# Designing a minibinder for a Hymenobacter VapC toxin

The target is a VapC family toxin from a Hymenobacter type II toxin-antitoxin system.

Target sequence: MGSEISPFLLVDSDVLIDWQRGIQQAAEQIAIVQRLSVPAVSVVTRMELIVGSQSREYQQRTEKLLRPFRVVQIDEQISLVANDLVTRFYLSSGLLLPDALIAATALVHRAPLLTKNQRDFQFIPELNVLPYPGAAS

Starting binder sequence: MEKSKEEKEKEEEELKIEIHRDFFKWVLERGRALKEANEETGEKDPDAEKMMGQFFKKALSYKPLNKENEELLKEIKELKKELEQ

Predicted starting complex, target first:
């Protein structure tokens, strides 16, 4: 039943936004992630970056940045898990829709989640949240 | 009809054990791949070792929920030591 144990490392939106801004720490960690694993993003993260693009040029830059990443789609199981997470954690912890979908993606695929903002996810049971590399926890 | 509370709780615990096992195996696979890469190149990769150290730290923060996971954590501890050499 279990799973094949070759999951990707899911990278949160905030890390990719830092990379777009040219923050060296994000670039270094993404390069390391590529050496250690297969980097991935939720399709939600891809869409957030695309929606934030103010021109065709910025959209093309985003697409180029995402080329090495596996883009993980939302399926029925991810949708159901995300719905449950929002139901359980919106009032208590402020969990919003994009983060719930990202967390659900990591949970369904049993993939660790790399983020600079562990506090946004740390209350979610069984989600393996890894810190932004080099950061204090 | 929905499963009983007792059945749901048992299934949740079994799933938790599986999730931990999968994560511990993932950490071992990543650490072993790093060790093999270092041996093939003859060079250490300090940035990758630092990131791998964060993965080790996360895995080792868990209390083992069964015997298999306890053994995986022992393997993780040993691999961490080997990489620090």
């Amino acid at each position: 039943m279990g799973s094949e144990i070759s999951p990707f490392l899911l990278v949160d939106s905030d890390v990719l936004i830092d990379w777009q801004r040219g923050i060296q720490q994000a670039a270094e960690q993404i390069a390391i992630v590529q050496r250690l694993s297969v980097p991935a993003v939720s399709v939600v993260t891809r869409m957030e970056l695309i929606v934030g693009s103010q021109s065709r040029e910025y959209q093309q830059r985003t697409e180029k940045l995402l080329r090495p990443f596996r883009v993980v789609q939302i399926d029925e199981q991810i949708s159901l898990v995300a719905n449950d997470l929002v139901t359980r954690f919106y009032l208590s912890s402020g969990l919003l829709l994009p983060d719930a979908l990202i967390a659900a993606t990591a949970l369904v695929h049993r993939a660790p989640l790399l983020t600079k903002n562990q506090r946004d996810f740390q209350f979610i049971p069984e989600l393996n949240v890894l810190p932004y590399p080099g950061a204090a926890s | 009809m929905e499963k009983s509370k007792e059945e749901k709780e048992k299934e949740e615990e079994e799933l938790k054990i599986e999730i931990h096992r999968d994560f511990f195996k993932w950490v071992l696979e990543r650490g072993r791949a790093l060790k093999e890469a270092n041996e093939e190149t003859g060079e250490k990769d300090p940035d990758a070792e630092k990131m791998m150290g964060q993965f080790f730290k996360k895995a080792l923060s868990y209390k083992p929920l069964n015997k298999e996971n306890e053994e995986l954590l022992k393997e993780i501890k040993e691999l961490k030591k080997e990489l620090e050499q």

Every structure and binding outcome here is a computed prediction, not a laboratory measurement.

## The binder's helices

What happens on changing the binder's glutamate 29 to tryptophan and methionine 51 to tyrosine? Binding is predicted to fall sharply against the reference, the best design so far and for now the starting one. Glu29 rested on the target's Ile5, and Met51 on its Ile32, Val33, Leu36 and Pro133. The variant has no reliable bound structure, perhaps because a rigid ring cannot fit where flexible methionine did, though either change could be responsible.

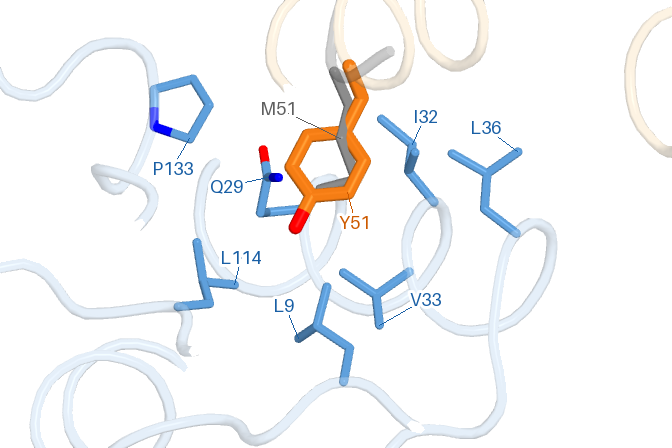
Methionine 51 to tyrosine near target Ile32, Val33, Leu36 and Pro133, with the old side chain gray, the new one orange and target residues blue. The close-ups each come from a single predicted structure, whose polar contacts are dashed; only those that persist from model to model count as bonds in the text.

How do glutamate 18 to tyrosine and lysine 25 to arginine fare? The pair is computed to be unfavorable. Tyr18 lies against the target's Arg110 but lacks the charge for Glu18's salt bridge, a plausible cost. Arg25 touches target Ile5 as lysine did, while binder His20 loses its hydrogen bond to target Glu126.

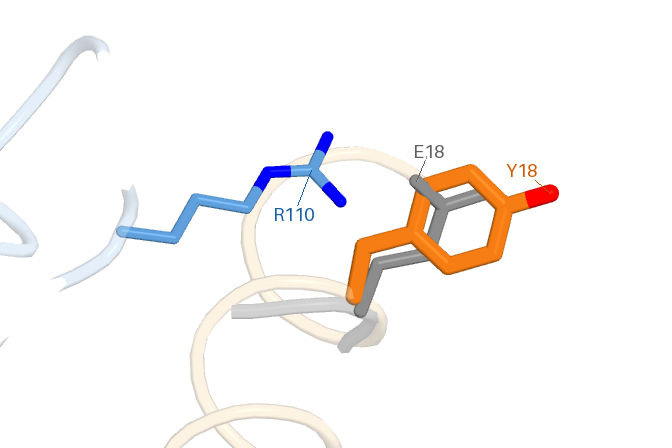
Glutamate 18 to tyrosine beside target Arg110.

What about lysine 16 to serine with phenylalanine 23 to alanine? The result is a large predicted loss. Lys16 leaned on the target's Glu126, and Phe23 covered its Pro112 and Asn128. Shrinking both probably removes too much packing surface, and the binder no longer docks convincingly.

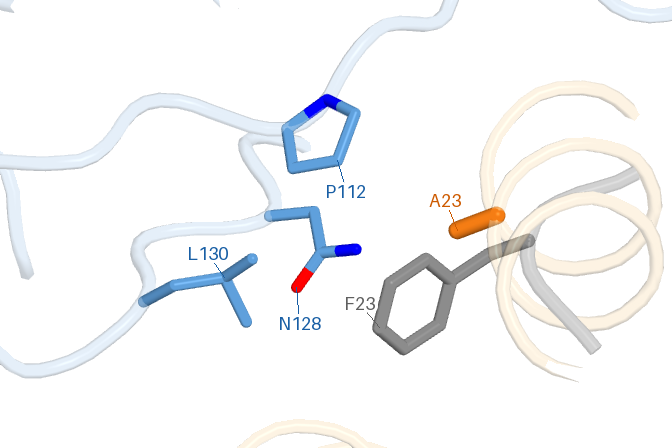
Phenylalanine 23 to alanine near target Pro112, Asn128 and Leu130.

What comes of leucine 15 to isoleucine and lysine 16 to phenylalanine? This variant is predicted to bind more tightly and becomes the reference. Leu15 only grazed the target's Arg110, and Ile15 makes no consistent contact. Phe16 keeps lysine's contact with target Glu126 and adds Pro125, although binder His20 loses its hydrogen bond. An aromatic face suits a proline ring, making Phe16 the likelier contributor.

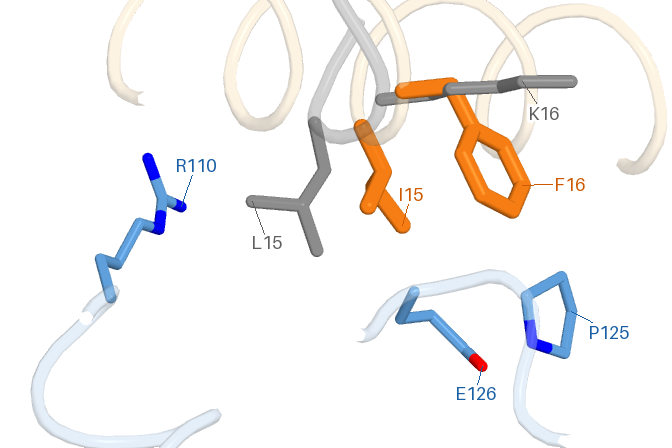
Lysine 16 to phenylalanine and leucine 15 to isoleucine, with target Arg110, Pro125 and Glu126.

## Around the target's Leu36 and Arg110

Does leucine 34 to tyrosine matter? It is predicted to boost binding, and Tyr34 joins the reference. Both side chains, on the binder's first helix, meet the target's Leu36, which the broader ring may cover better. Contacts also shift elsewhere: binder Lys50 and Lys58 gain packing on target Pro133 and Asn128, while Asp22 and Lys25 leave target Ile5 and Arg30 loses a hydrogen bond to the backbone of Leu36.

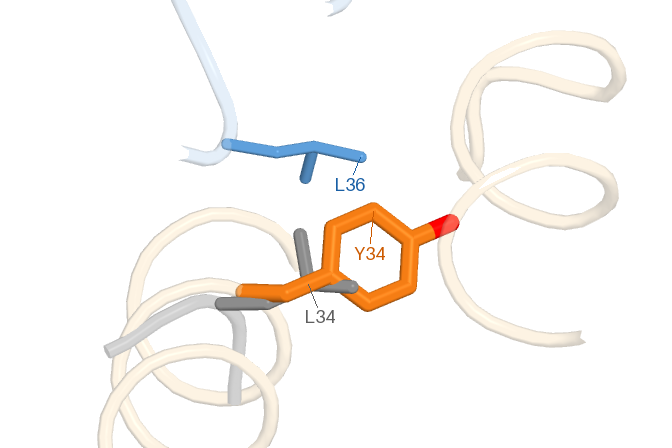
Leucine 34 to tyrosine beside target Leu36.

Where do glutamate 18 to aspartate and arginine 30 to methionine lead? Together they are predicted to diminish binding greatly, leaving no dependable pose. Aspartate keeps the charge that paired with the target's Arg110 but has less reach. Methionine removes the charged, hydrogen-bonding tip of Arg30, which lay against target Ser37. This variant cannot separate the two effects.

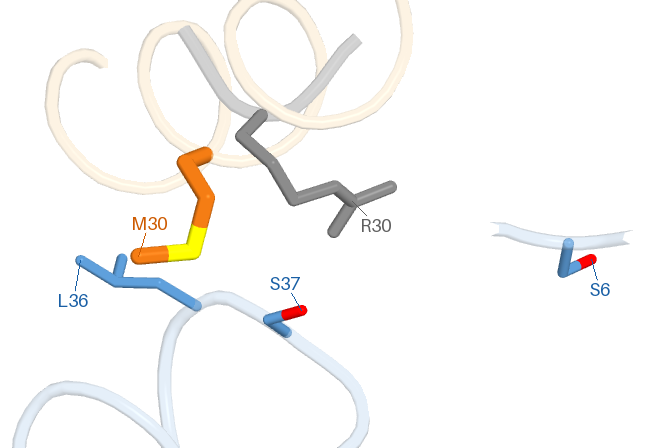
Arginine 30 to methionine near target Ser6, Leu36 and Ser37.

And aspartate 45 to glutamate with methionine 51 to glutamine? The combination is computed to be highly unfavorable, with no trustworthy placement of the binder. Asp45, in the loop between the binder's helices, formed a salt bridge with the target's Arg35, which extra length might disturb. Gln51 brings a polar amide to the greasy patch of target Ile32, Val33 and Leu36, probably a poor match.

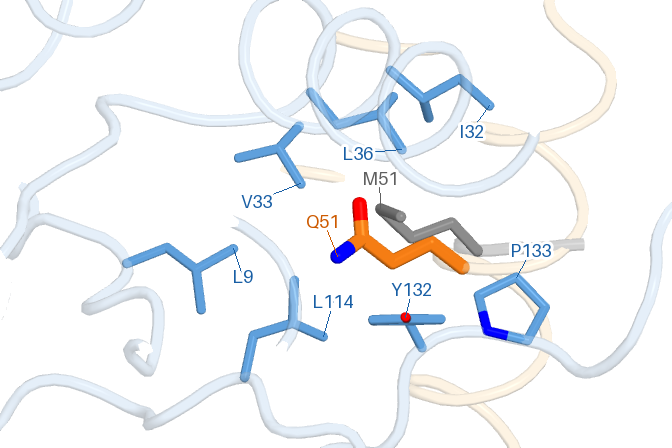
Methionine 51 to glutamine, overlaid on the reference pose, near target Ile32, Val33, Leu36 and Pro133.

What follows from glutamate 18 to threonine and glutamate 29 to aspartate? Weaker binding is predicted. Short, neutral Thr18 gives up the salt bridge to the target's Arg110. Glu29 hydrogen-bonded to target Ser6 in the reference, whereas Asp29 only brushes Pro7. Binder Lys58 also slips off target Asn128. New contacts with target Ile5 and the backbone of Phe8 apparently do not compensate.

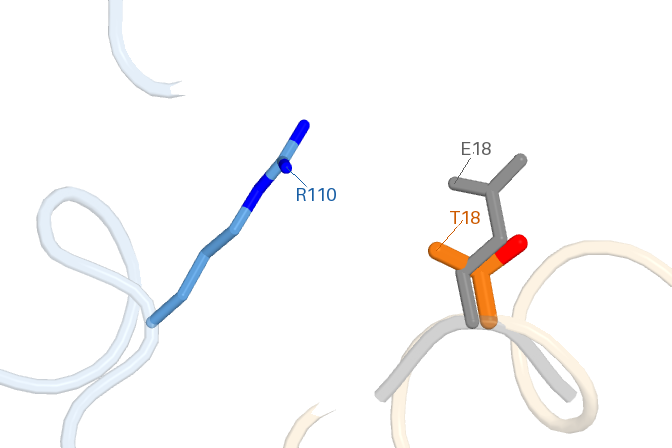
Glutamate 18 to threonine beside target Arg110.

How does the binder take aspartate 45 to glutamine and methionine 51 to valine? A steep loss is predicted, and no credible complex emerges. Gln45 has no charge to offer the target's Arg35. Valine is hydrophobic but short and branched, so it may fail to span the surface from target Ile32 to Pro133 as methionine does.

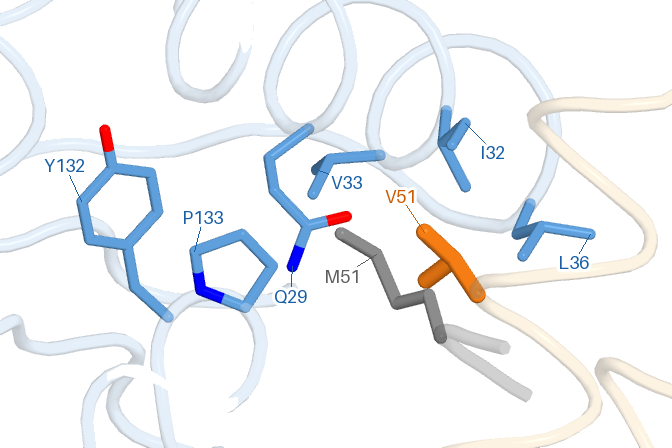
Methionine 51 to valine near target Ile32, Val33, Leu36 and Pro133.

## The target's Pro125 and Ser37 loops and their neighbors

What is the effect of phenylalanine 16 to tyrosine and lysine 50 to arginine? The variant is predicted to bind far more weakly. Phe16 sat against the target's Pro125 and Glu126, but Tyr16 just skims Pro125, possibly displaced by its hydroxyl. Arg50 keeps lysine's contact with target Pro133. These differences do not fully explain so large a drop.

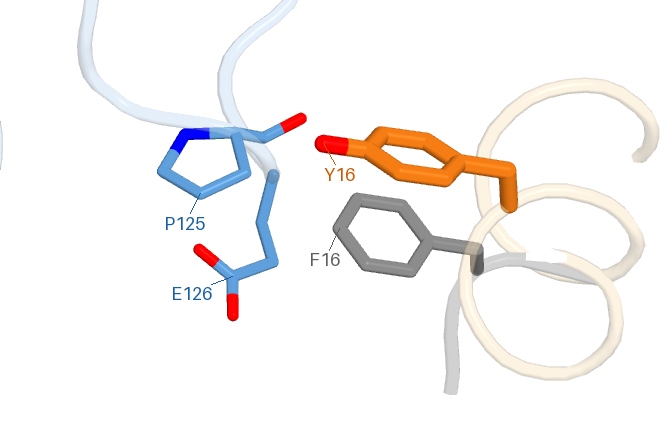
Phenylalanine 16 to tyrosine beside target Pro125 and Glu126.

What does arginine 30 to methionine do alone? It is predicted to be very harmful. With Arg30 gone from beside the target's Ser37, the pose becomes uncertain, suggesting that a long nonpolar chain cannot stand in for it. This change would suffice to explain the earlier loss alongside Asp18, whose own effect remains unknown.

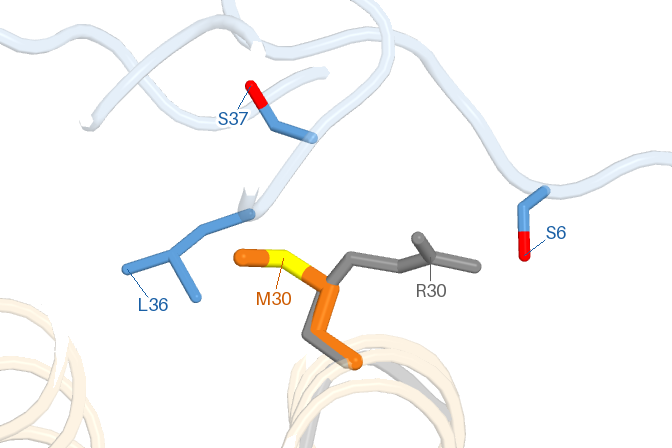
Arginine 30 to methionine, overlaid on the reference pose, near target Ser6, Leu36 and Ser37.

How about tyrosine 34 to leucine with alanine 48 to valine? This is a predicted loss. Ala48 hardly reached the target's Ile32 and Leu36, while Val48 presses on both and on Arg35. Leu34 still meets Leu36, but the earlier shift partly reverses: contacts with target Ile5 return and binder Lys58 leaves target Asn128. Giving up Tyr34 could account for the result, so valine is not necessarily at fault.

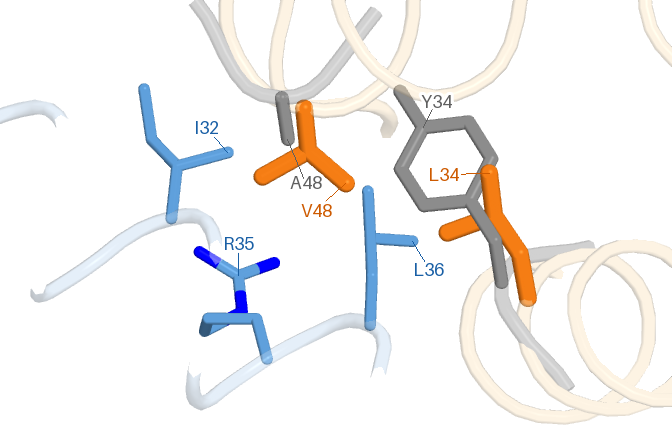
Alanine 48 to valine and tyrosine 34 to leucine, with target Ile32, Arg35 and Leu36.

## The target's Asn128, Leu130 and Ser37

Is lysine 58 to arginine a neutral swap? No, it is computed to be strongly unfavorable. Lys58, on the binder's second helix, lies along the target's Asn128 and Leu130, and the variant finds no settled pose. The charge is unchanged, so arginine's longer reach or wider tip may be the problem.

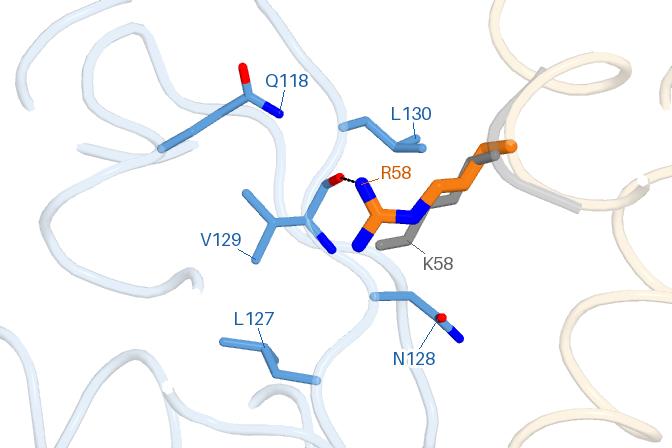
Lysine 58 to arginine near target Asn128, Val129 and Leu130.

What about the opposite exchange, arginine 30 to lysine? Predicted binding drops heavily, and the docking becomes unreliable. Positive charge alone thus seems insufficient beside the target's Ser37. Lysine and methionine both lack arginine's flat guanidinium group, whose shape and hydrogen-bonding capacity may be what this position needs.

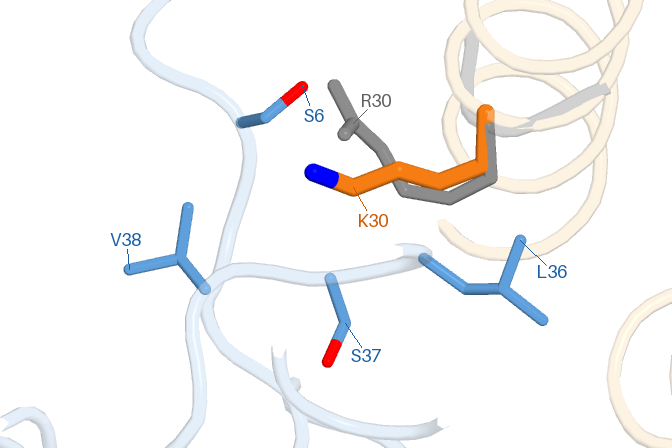
Arginine 30 to lysine, overlaid on the reference pose, near target Ser6, Leu36, Ser37 and Val38.

What results from arginine 30 to histidine and phenylalanine 55 to leucine? They are predicted to diminish binding severely, with no well-defined complex. Histidine is flat and polar but may fall short of the target's Ser37. Leucine offers less surface than Phe55 laid on target Leu130. Given Arg30's sensitivity, little can be concluded about Leu55.

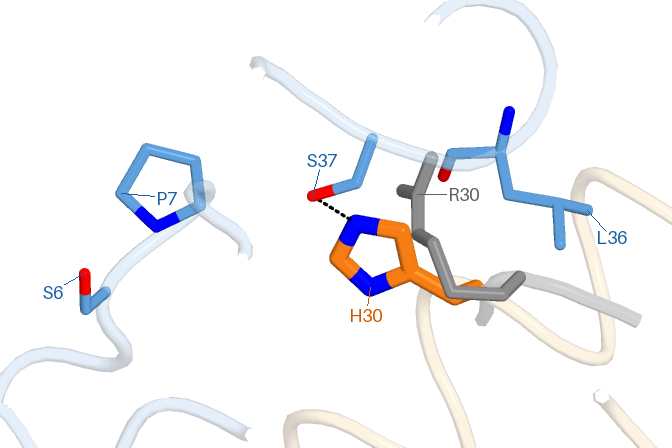
Arginine 30 to histidine near target Ser6, Pro7, Leu36 and Ser37.

How do phenylalanine 23 to tyrosine and lysine 58 to valine compare with the reference? The variant is predicted to bind much more weakly and cannot be placed with confidence. Phe23 and Lys58 both touched the target's Asn128 and Leu130, with Phe23 also on Pro112. An added hydroxyl could crowd this shared site, and valine could leave a gap.

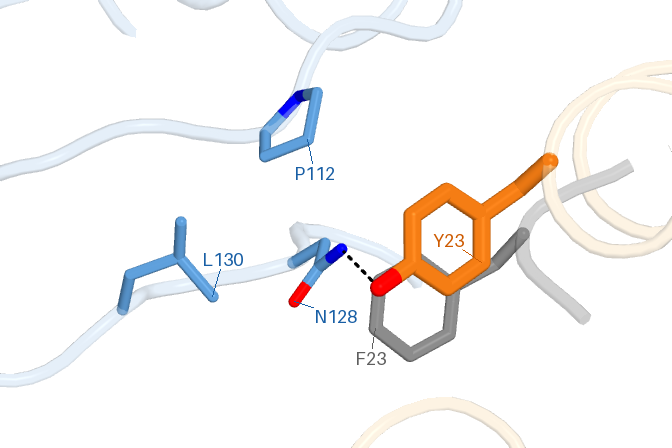
Phenylalanine 23 to tyrosine near target Pro112, Asn128 and Leu130.

## The target's Pro125, Arg110 and Pro133

What does phenylalanine 16 to valine do? It is predicted to be harmful. Val16 still touches the target's Glu126 but no longer reaches Pro125. As a lone change, it supports the idea that phenylalanine's value lies in covering that proline.

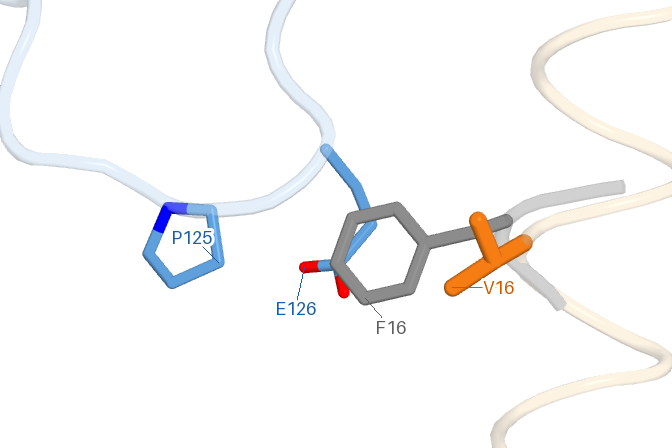
Phenylalanine 16 to valine beside target Pro125 and Glu126.

Does arginine 21 to lysine make a difference? It is predicted to be harmless but no better, so the reference stands. Arg21 holds a positive charge near the target's Arg110, while Lys21 has no lasting target contact. Any relief from repulsion may be offset as binder Glu18 loses its salt bridge to Arg110 and Lys58 its contact with target Asn128.

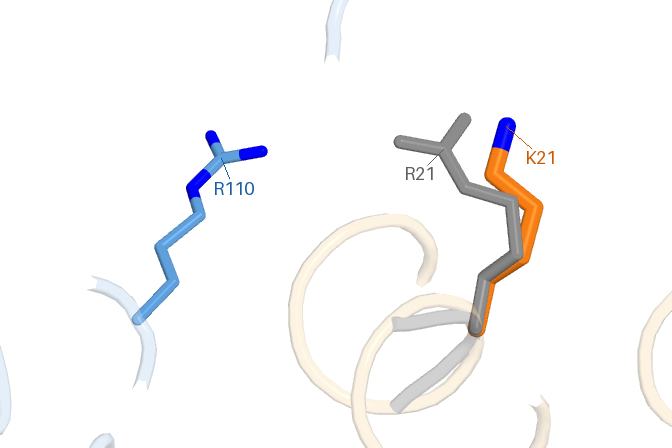
Arginine 21 to lysine beside target Arg110.

What happens with aspartate 47 to glutamate and glutamine 54 to isoleucine? The pair brings a predicted gain, and both changes enter the reference. Glu47 keeps Asp47's contact with the target's Ile32 without sitting close to the like-charged Glu28. Gln54 touched target Pro131, and nonpolar Ile54 reaches Pro133 as well. Less repulsion and better proline packing are both plausible causes.

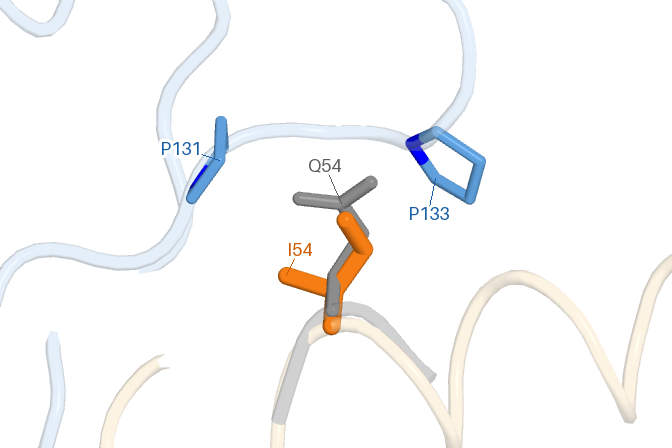
Glutamine 54 to isoleucine beside target Pro131 and Pro133.

## The whole interface

That variant is the best overall. It carries Ile15, Phe16, Tyr34, Glu47 and Ile54, has a confidently modelled interface, and is predicted to bind far more tightly than the starting design.

Final binder sequence: MEKSKEEKEKEEEEIFIEIHRDFFKWVLERGRAYKEANEETGEKDPEAEKMMGIFFKKALSYKPLNKENEELLKEIKELKKELEQ

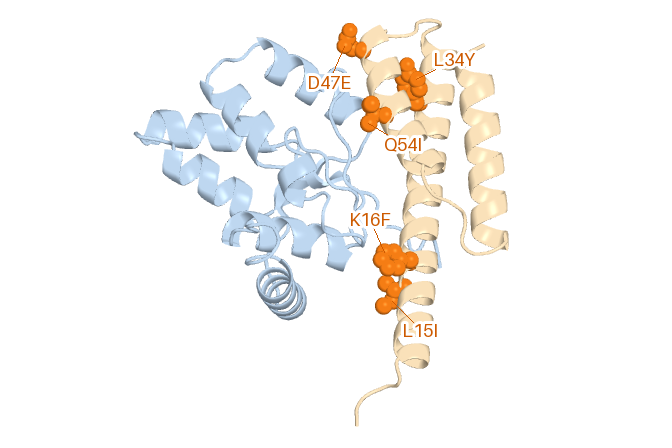
The final complex, with the target pale blue, the binder pale orange and side chains that differ from the start as orange spheres.

The predictions favor a binder that covers the target's prolines and aliphatic residues with well-fitted nonpolar surfaces. On the first helix, that means Phe16 on target Pro125, Phe23 and Trp26 around Pro112 and Leu130, and Tyr34 on Leu36. On the second, Met51 spans the patch from target Ile32 to Pro133, Ile54 meets Pro131 and Pro133, and Phe55 rests on Leu130. Among these, only positions 16 and 34 were varied alone, and Trp26 never was varied.

Around that core, the predictions favor arginine specifically at binder position 30, by target Ser37, and lysine at 58, by Asn128. Acidic Glu18, Asp22 and Asp45 complement target Arg110 and Arg35, though the evidence for keeping them is less direct, and position 21 accepts either arginine or lysine.

The predictions argue against shrinking Phe16, replacing Arg30 or Lys58 even with the same charge, and, more tentatively, altering Met51 or Phe23 or placing an acid close to target Glu28.